Scientist: The target is the DUF3349 domain-containing protein from Parazoarcus communis: MQMGVEPYTAEPARAVSALLHLLSRFPARQSPAIAQAIVAHLRLVGDDPQIAGCIRESAADLVAEWEAYAVLSELEASGNSTRCC

The starting nanobody, numbered sequentially: QVQLQESGGGLVQPGGSLRLSCAASGSFSRILAMGWYRQDPGKGRELVALILSSGITNYAGSVKGRFTISRDNAKNTVYLEMSSLKPEDTAVYYCNALIKLAPFRKESFWGQGTQVTVSS

Co-folded model of the target and the binder:
Amino acid sequence: MQMGVEPYTAEPARAVSALLHLLSRFPARQSPAIAQAIVAHLRLVGDDPQIAGCIRESAADLVAEWEAYAVLSELEASGNSTRCC
Amino acid sequence: QVQLQESGGGLVQPGGSLRLSCAASGSFSRILAMGWYRQDPGKGRELVALILSSGITNYAGSVKGRFTISRDNAKNTVYLEMSSLKPEDTAVYYCNALIKLAPFRKESFWGQGTQVTVSS
Repeated sequence: MQMGVEPYTAEPARAVSALLHLLSRFPARQSPAIAQAIVAHLRLVGDDPQIAGCIRESAADLVAEWEAYAVLSELEASGNSTRCC
Repeated sequence: QVQLQESGGGLVQPGGSLRLSCAASGSFSRILAMGWYRQDPGKGRELVALILSSGITNYAGSVKGRFTISRDNAKNTVYLEMSSLKPEDTAVYYCNALIKLAPFRKESFWGQGTQVTVSS
């Protein structure tokens, strides 16, 4: 019986919890750092075989979408942010 | 199997406006993201604007505040509303779509390109 002890499920559940929080914050604060965190957590969810296949499929779709968003935000940050004017 | 058809380019004076359209057709499950790239002669393509399936958008800094990307899901069509156009916006504009063909299979597709020329 493994009730209350879940080393193999603790990281997936924490990744899903963090992802839900990040997605709820993003509309109010649309930063490159939040977008990158969303991608990272989507990958954790999509790559975890303990997670149901339909969820992993959705995470894979979302990784593809958010990677494009994050790349554009990174280019802007590196090119636009560091100098006066 | 998937085709992107662009339209709306042309010649316009500085300060003018254009609306680009890109319609996706063919056999696919759904569109994950659509965007517009542009390319000067002899250079690589640069991402100009992107819209995700959720409706979230992002823009290159050089066009922010002047260009607006939008989508009509019923028509599988993305639009780029371009205003306050400058000579440096002159380029061939390409529509790009990230399309889900099957579970865990997605591909990127490109339109043929449409010329936008901004000059007096």

Colleague: All structures and binding changes here are computed predictions, not measurements.

Scientist: Would you keep the L32V/I56T design or drop it?

Colleague: Drop it; predicted binding suffers. In the starting binder, Leu32 in CDR1 rests against target Asp61 and Glu65, and Ile56 in CDR2 against target Phe26, Trp66 and Tyr69. Shortening one and making the other polar may weaken both patches, but no reliable pose emerges to show how.

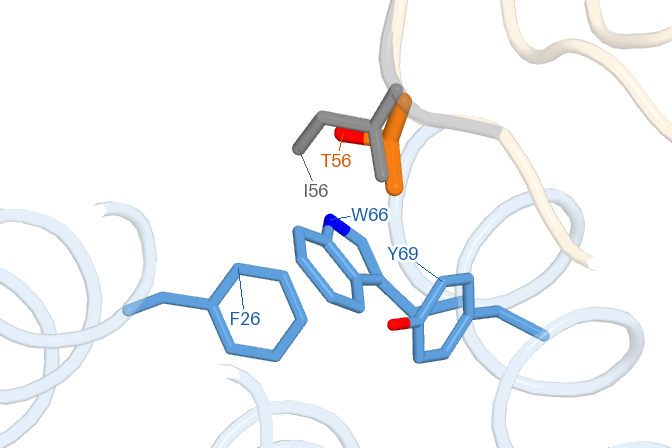
I56T overlaid on the parent's pose near target Phe26, Trp66 and Tyr69, with the old side chain gray, the new orange and target residues blue. Dashes in these pictures mark polar contacts in a single prediction; some don't hold up in repeat predictions, and the text doesn't count them.

Scientist: Is it true that L32I would leave binding unaffected?

Colleague: No, predicted binding drops, and the binder has no convincing placement. Isoleucine matches leucine's size but branches nearer the backbone, so shape probably matters beside target Asp61 and Glu65.

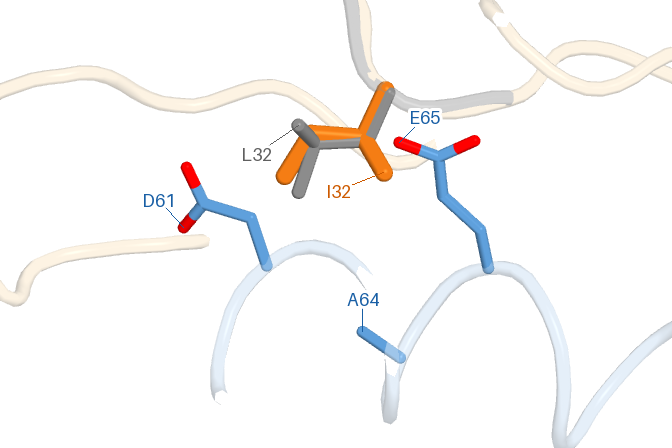
L32I on the parent's pose, near target Asp61, Ala64 and Glu65.

Scientist: Verdict on L101I?

Colleague: Neutral, as modelled. Neither side chain at this CDR3 position holds a steady target contact. Binder Leu52 loses target Trp66 and binder Ile56 loses target Phe26, at no evident cost. The parent sequence stays.

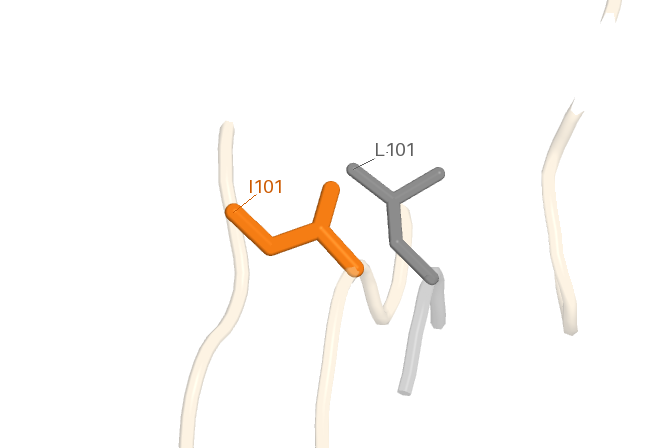
L101I, with no target residue close enough to draw.

Scientist: What does L52E/S53A do to affinity?

Colleague: Lowers it, in the prediction, leaving the pose uncertain. In CDR2, Leu52 lies against target Glu65 and Trp66, while Ser53 hydrogen-bonds to that glutamate. The changes put a negative charge beside an acid and remove a hydroxyl; either could hurt.

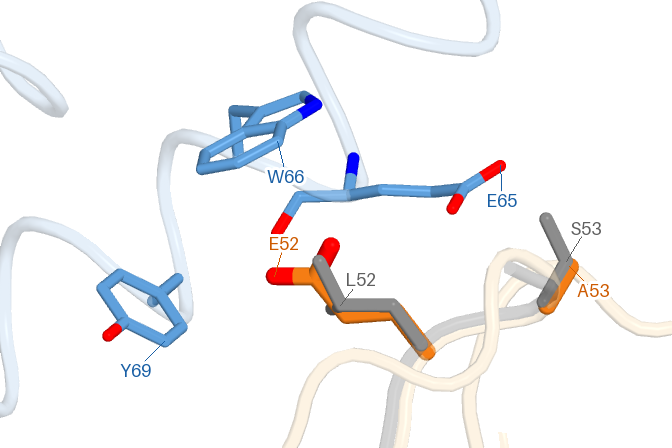
L52E/S53A on the parent's pose, near target Glu65, Trp66 and Tyr69.

Scientist: Keep or drop I56F/K106H?

Colleague: Keep it; predicted binding improves, making this the parent sequence. Binder Phe56 retains target Phe26 and Trp66, trading Tyr69 for Pro27. In CDR3, Lys106 touched only target Ala64, whereas histidine also reaches Ala60 and hydrogen-bonds to Asp61. Binder Thr57 gains a backbone hydrogen bond to target Tyr69, while binder Ser53 loses its backbone bond to target Glu65. Either change could be responsible.

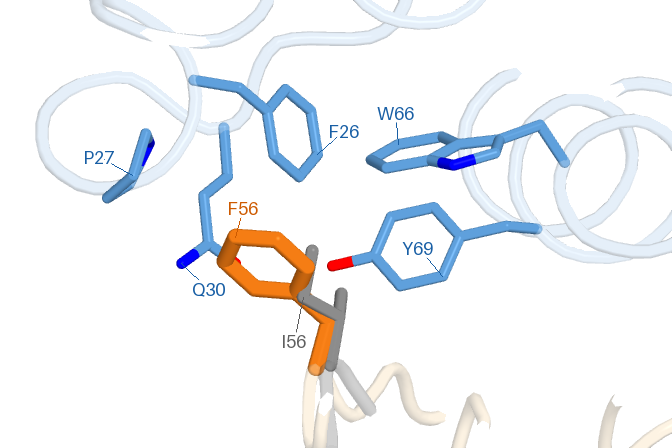
I56F near target Phe26, Pro27, Trp66 and Tyr69.

Scientist: Would L32H/K100N/H106R leave binding unaffected?

Colleague: No, predicted binding falls steeply, with no dependable pose. Lys100 in CDR3 forms salt bridges with target Glu57 and Asp61, which neutral asparagine cannot do. The binder's Leu32 and His106 also meet that aspartate, so three of its partners change together.

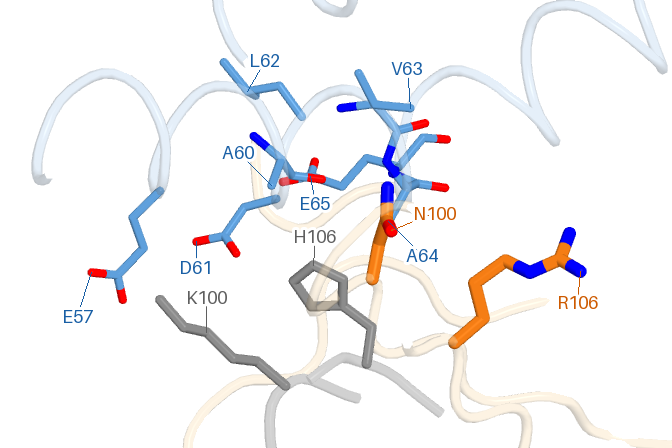
H106R and K100N on the parent's pose, near target Glu57, Asp61 and Ala64.

Scientist: Verdict on S53E?

Colleague: Predicted to be neutral, so the parent sequence stands. Serine's hydrogen bond to target Glu65 gives way to a backbone one, which may offset having two negative charges close together. Binder Leu32 also loses touch with that glutamate.

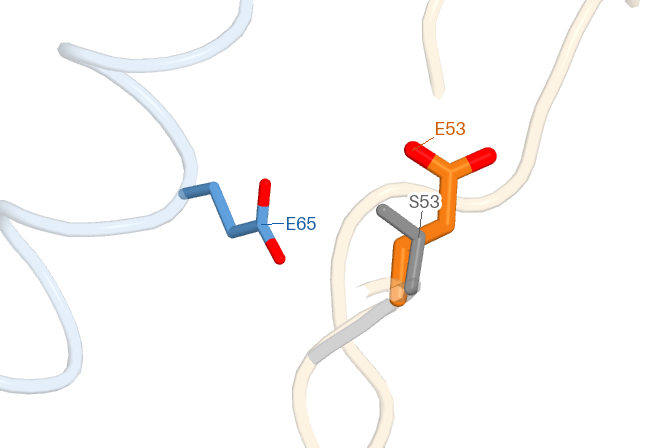
S53E beside target Glu65.

Scientist: What does R30E/L52K/L98M do to affinity?

Colleague: Lowers it sharply in the model, which finds no trustworthy pose. Arg30 in CDR1 pairs with target Asp61, so reversing its charge probably brings repulsion. Binder Leu52, now against target Glu65, Trp66 and Tyr69, also becomes charged, and Leu98 in CDR3 changes shape over target Ala64. Their effects can't be separated.

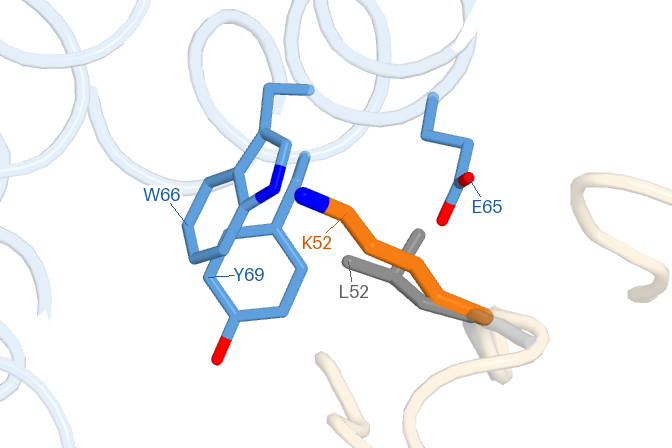
L52K on the parent's pose, near target Glu65, Trp66 and Tyr69.

Scientist: Would you keep L32W/L52V/F104I?

Colleague: Drop it; predicted binding suffers badly and the pose is unresolved. Phe104 in CDR3 covers target Arg56, Glu57 and Ala60. Losing that ring, enlarging binder position 32 and shortening 52 could each spoil the fit, though all remain hydrophobic.

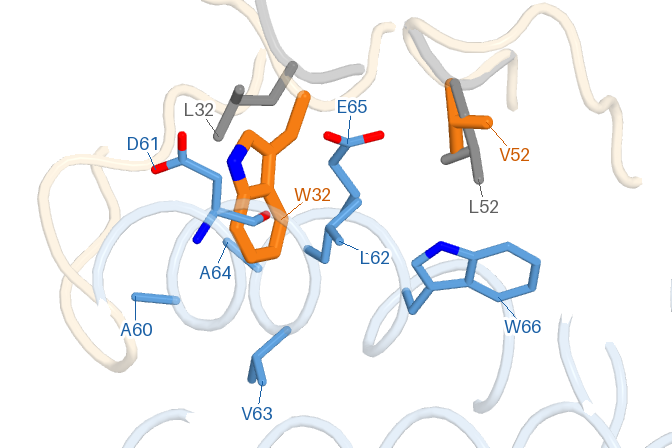
L52V and L32W on the parent's pose, near target Asp61, Glu65 and Trp66.

Scientist: Is it true that L52R/S53N/F56V would make no difference?

Colleague: No, expected binding drops a long way, without a credible pose. All three sit in CDR2, facing target Glu65 and the aromatic patch around Trp66. Arginine may suit those rings less than leucine does, but nothing isolates it.

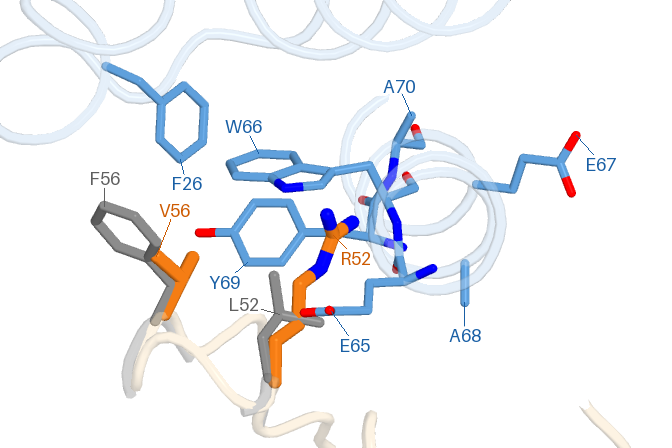
L52R and F56V on the parent's pose, near target Phe26, Glu65, Trp66 and Tyr69.

Scientist: Verdict on N58M/P103K?

Colleague: Detrimental, as predicted on this parent sequence. Asn58 in CDR2 hydrogen-bonds to target Ser73 and the backbone of Tyr69; methionine loses both bonds but still lies against Tyr69 and Leu72. In CDR3, Lys103 touches target Glu57 as proline did. Binder Phe56 loses target Pro27 and Trp66, and binder Leu52 loses target Tyr69, so looser CDR2 packing may contribute.

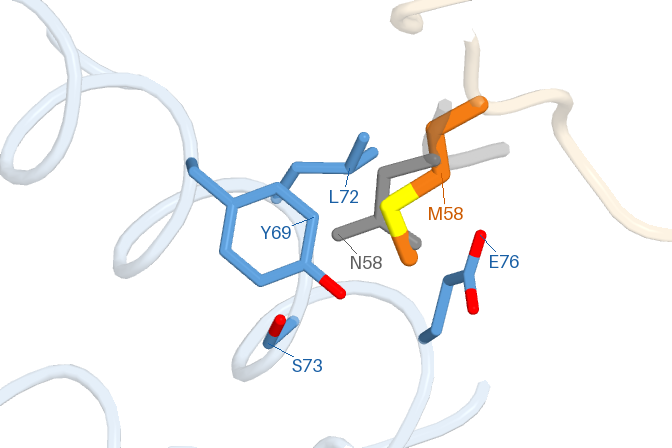
N58M near target Tyr69, Leu72, Ser73 and Glu76.

Scientist: What does L32F do to affinity?

Colleague: Lowers it greatly, by prediction, and no firm pose remains. This change stands alone, suggesting that a ring fits poorly where leucine nestles against target Asp61 and Glu65.

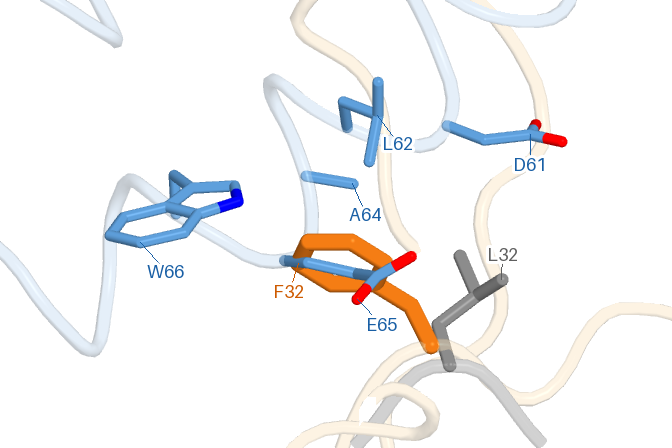
L32F on the parent's pose, near target Asp61, Ala64 and Glu65.

Scientist: Keep or drop Y59F?

Colleague: Either way; predicted binding doesn't shift, and the parent sequence stays. Both rings at this CDR2 position only graze target Leu72 and Glu76, so the hydroxyl seems dispensable. Binder Phe56 loses target Pro27, and binder Thr57 its bond to target Tyr69, without apparent penalty.

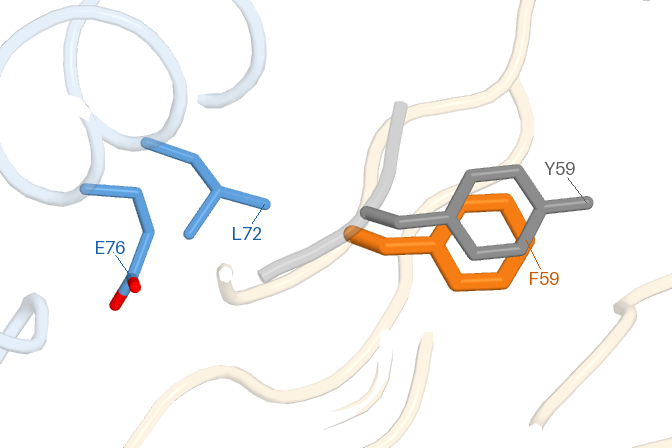
Y59F near target Leu72 and Glu76.

Scientist: Would F56I/L101I/R105E leave binding unaffected?

Colleague: Yes, essentially unaffected in the model, so nothing carries forward. Binder Ile56 trades target Pro27 back for Tyr69, and binder Thr57 loses its backbone bond. CDR3 positions 101 and 105 have no lasting target contact before or after. This hints that His106 mattered more than Phe56 in the earlier gain.

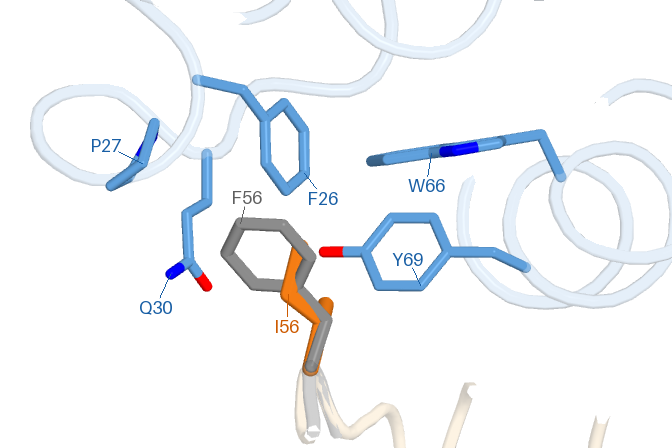
F56I near target Phe26, Pro27, Trp66 and Tyr69.

Scientist: Verdict on L32Y/H106Y?

Colleague: Strongly detrimental, by prediction, with no settled pose. Both binder positions touch target Asp61, and histidine's hydrogen bond may be lost. Given L32F, the ring at 32 could be enough to explain it.

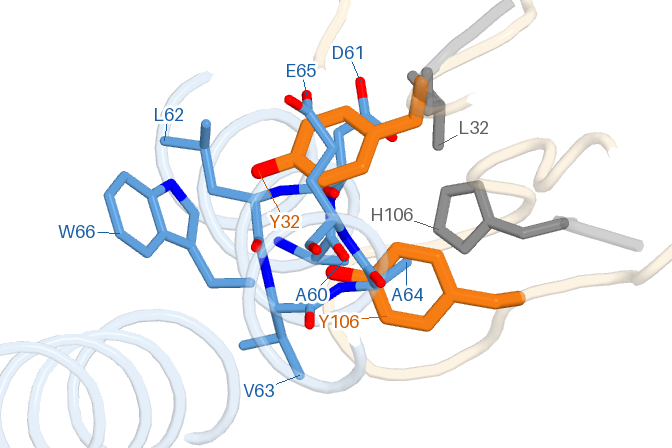
H106Y/L32Y on the parent's pose, near target Ala60, Asp61, Ala64 and Glu65.

Scientist: What does A33Y do to affinity?

Colleague: Raises predicted affinity greatly, and this becomes the parent sequence. Alanine in CDR1 made no consistent contact, while tyrosine reaches target Ala64, Glu65 and Ala68. The small target alanines probably leave room for a ring to lie against the helix. Binder Ser53 regains its backbone bond to target Glu65, binder His106 shifts its packing from target Ala64 to Asp61, and binder Thr57 loses its bond.

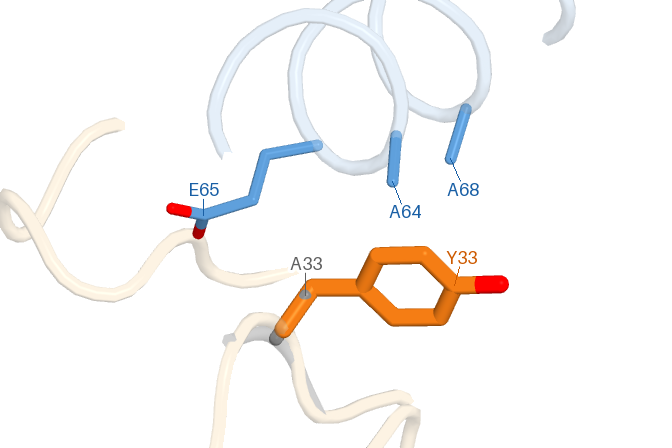
A33Y near target Ala64, Glu65 and Ala68.

Scientist: Would you keep F56V/N58M/P103K or drop it?

Colleague: Keep it as the parent sequence; predicted binding improves. Binder Val56 holds target Phe26 and Tyr69, giving up Pro27 and Trp66. Binder Met58 exchanges hydrogen bonds for packing along target Tyr69, Leu72, Ser73 and Glu76, and binder Lys103 still meets target Glu57. Framework Tyr37 and Lys43 gain contacts with target Cys84 and Arg83 respectively, the latter between like charges. Of its target contacts, binder Tyr33 retains only Ala68, which binder Leu50 loses.

N58M/P103K was unfavorable before, so context seems to matter: Val56, Tyr33 or both may let methionine settle differently.

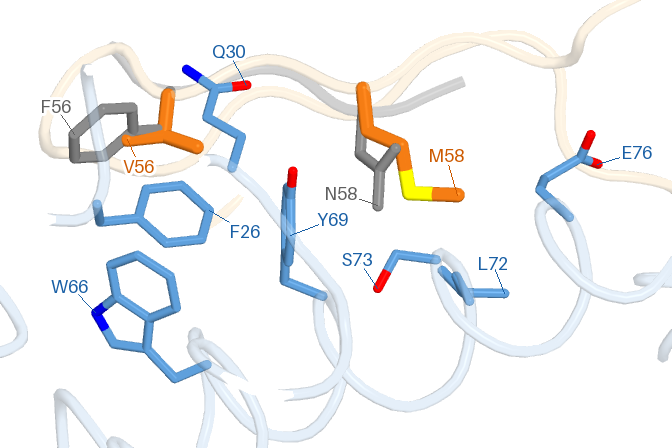
N58M and F56V near target Phe26, Tyr69, Leu72, Ser73 and Glu76.

Scientist: Is it true that Y33V/L52F would leave binding unaffected?

Colleague: No, predicted binding drops heavily. Binder Val33 touches target Glu65 instead of Ala68, and binder Phe52 trades target Trp66 for Ala68. Framework Lys43 and Gly44 lose target Arg83. Removing the helpful tyrosine is a plausible cause, though phenylalanine may share the blame.

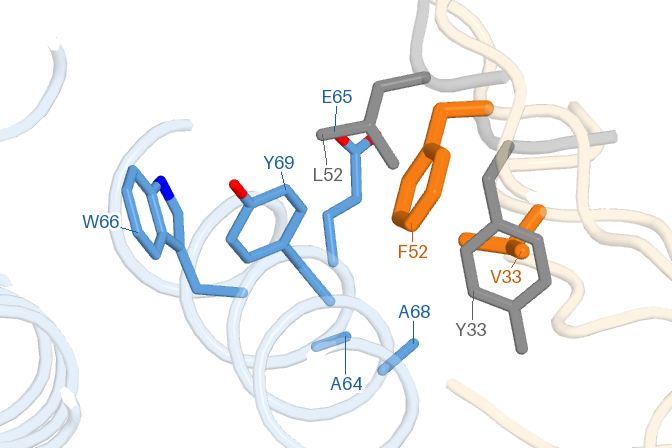
L52F/Y33V near target Glu65, Trp66, Ala68 and Tyr69.

Scientist: Which design is best overall?

Colleague: The one carrying A33Y/I56V/N58M/P103K/K106H, predicted to bind far better than the start, with a confident interface: QVQLQESGGGLVQPGGSLRLSCAASGSFSRILYMGWYRQDPGKGRELVALILSSGVTMYAGSVKGRFTISRDNAKNTVYLEMSSLKPEDTAVYYCNALIKLAKFRHESFWGQGTQVTVSS

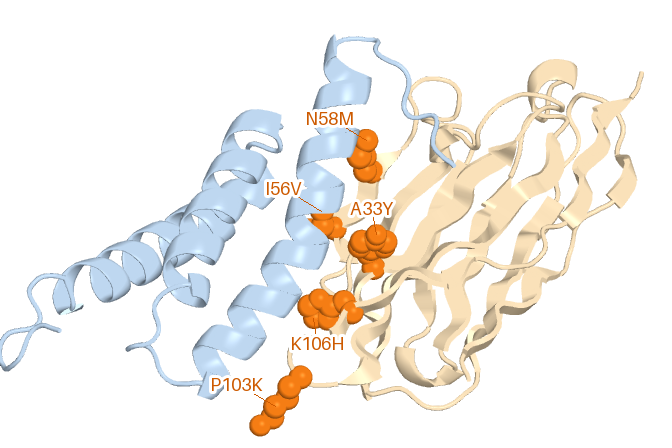
The final complex, target pale blue and binder pale orange, with side chains that differ from the start as orange spheres.

Scientist: What does this target want from a binder?

Colleague: The predictions favor close packing along its helical face, with binder Tyr33 over target Ala68 the clearest gain. Binder Leu52, Val56 and Met58 provide hydrophobic cover around target Phe26, Trp66, Tyr69 and Leu72, although methionine's value seems to depend on its surroundings.

The target's acidic Glu57 and Asp61 are met by positive charges and hydrogen-bond donors from binder Arg30, Lys100 and His106, with binder Phe104 packed alongside. The framework also engages the target's tail, Thr82 to Cys85, including a salt bridge from binder Glu46 to target Arg83.

On the binder, the predictions favor keeping leucine at 32, avoiding rings and branching near the backbone there. Every design replacing Leu52 or removing the positive charge at 30 or 100 also fares worse, though always with other changes. Positions 53, 59, 101 and 105 appear more forgiving.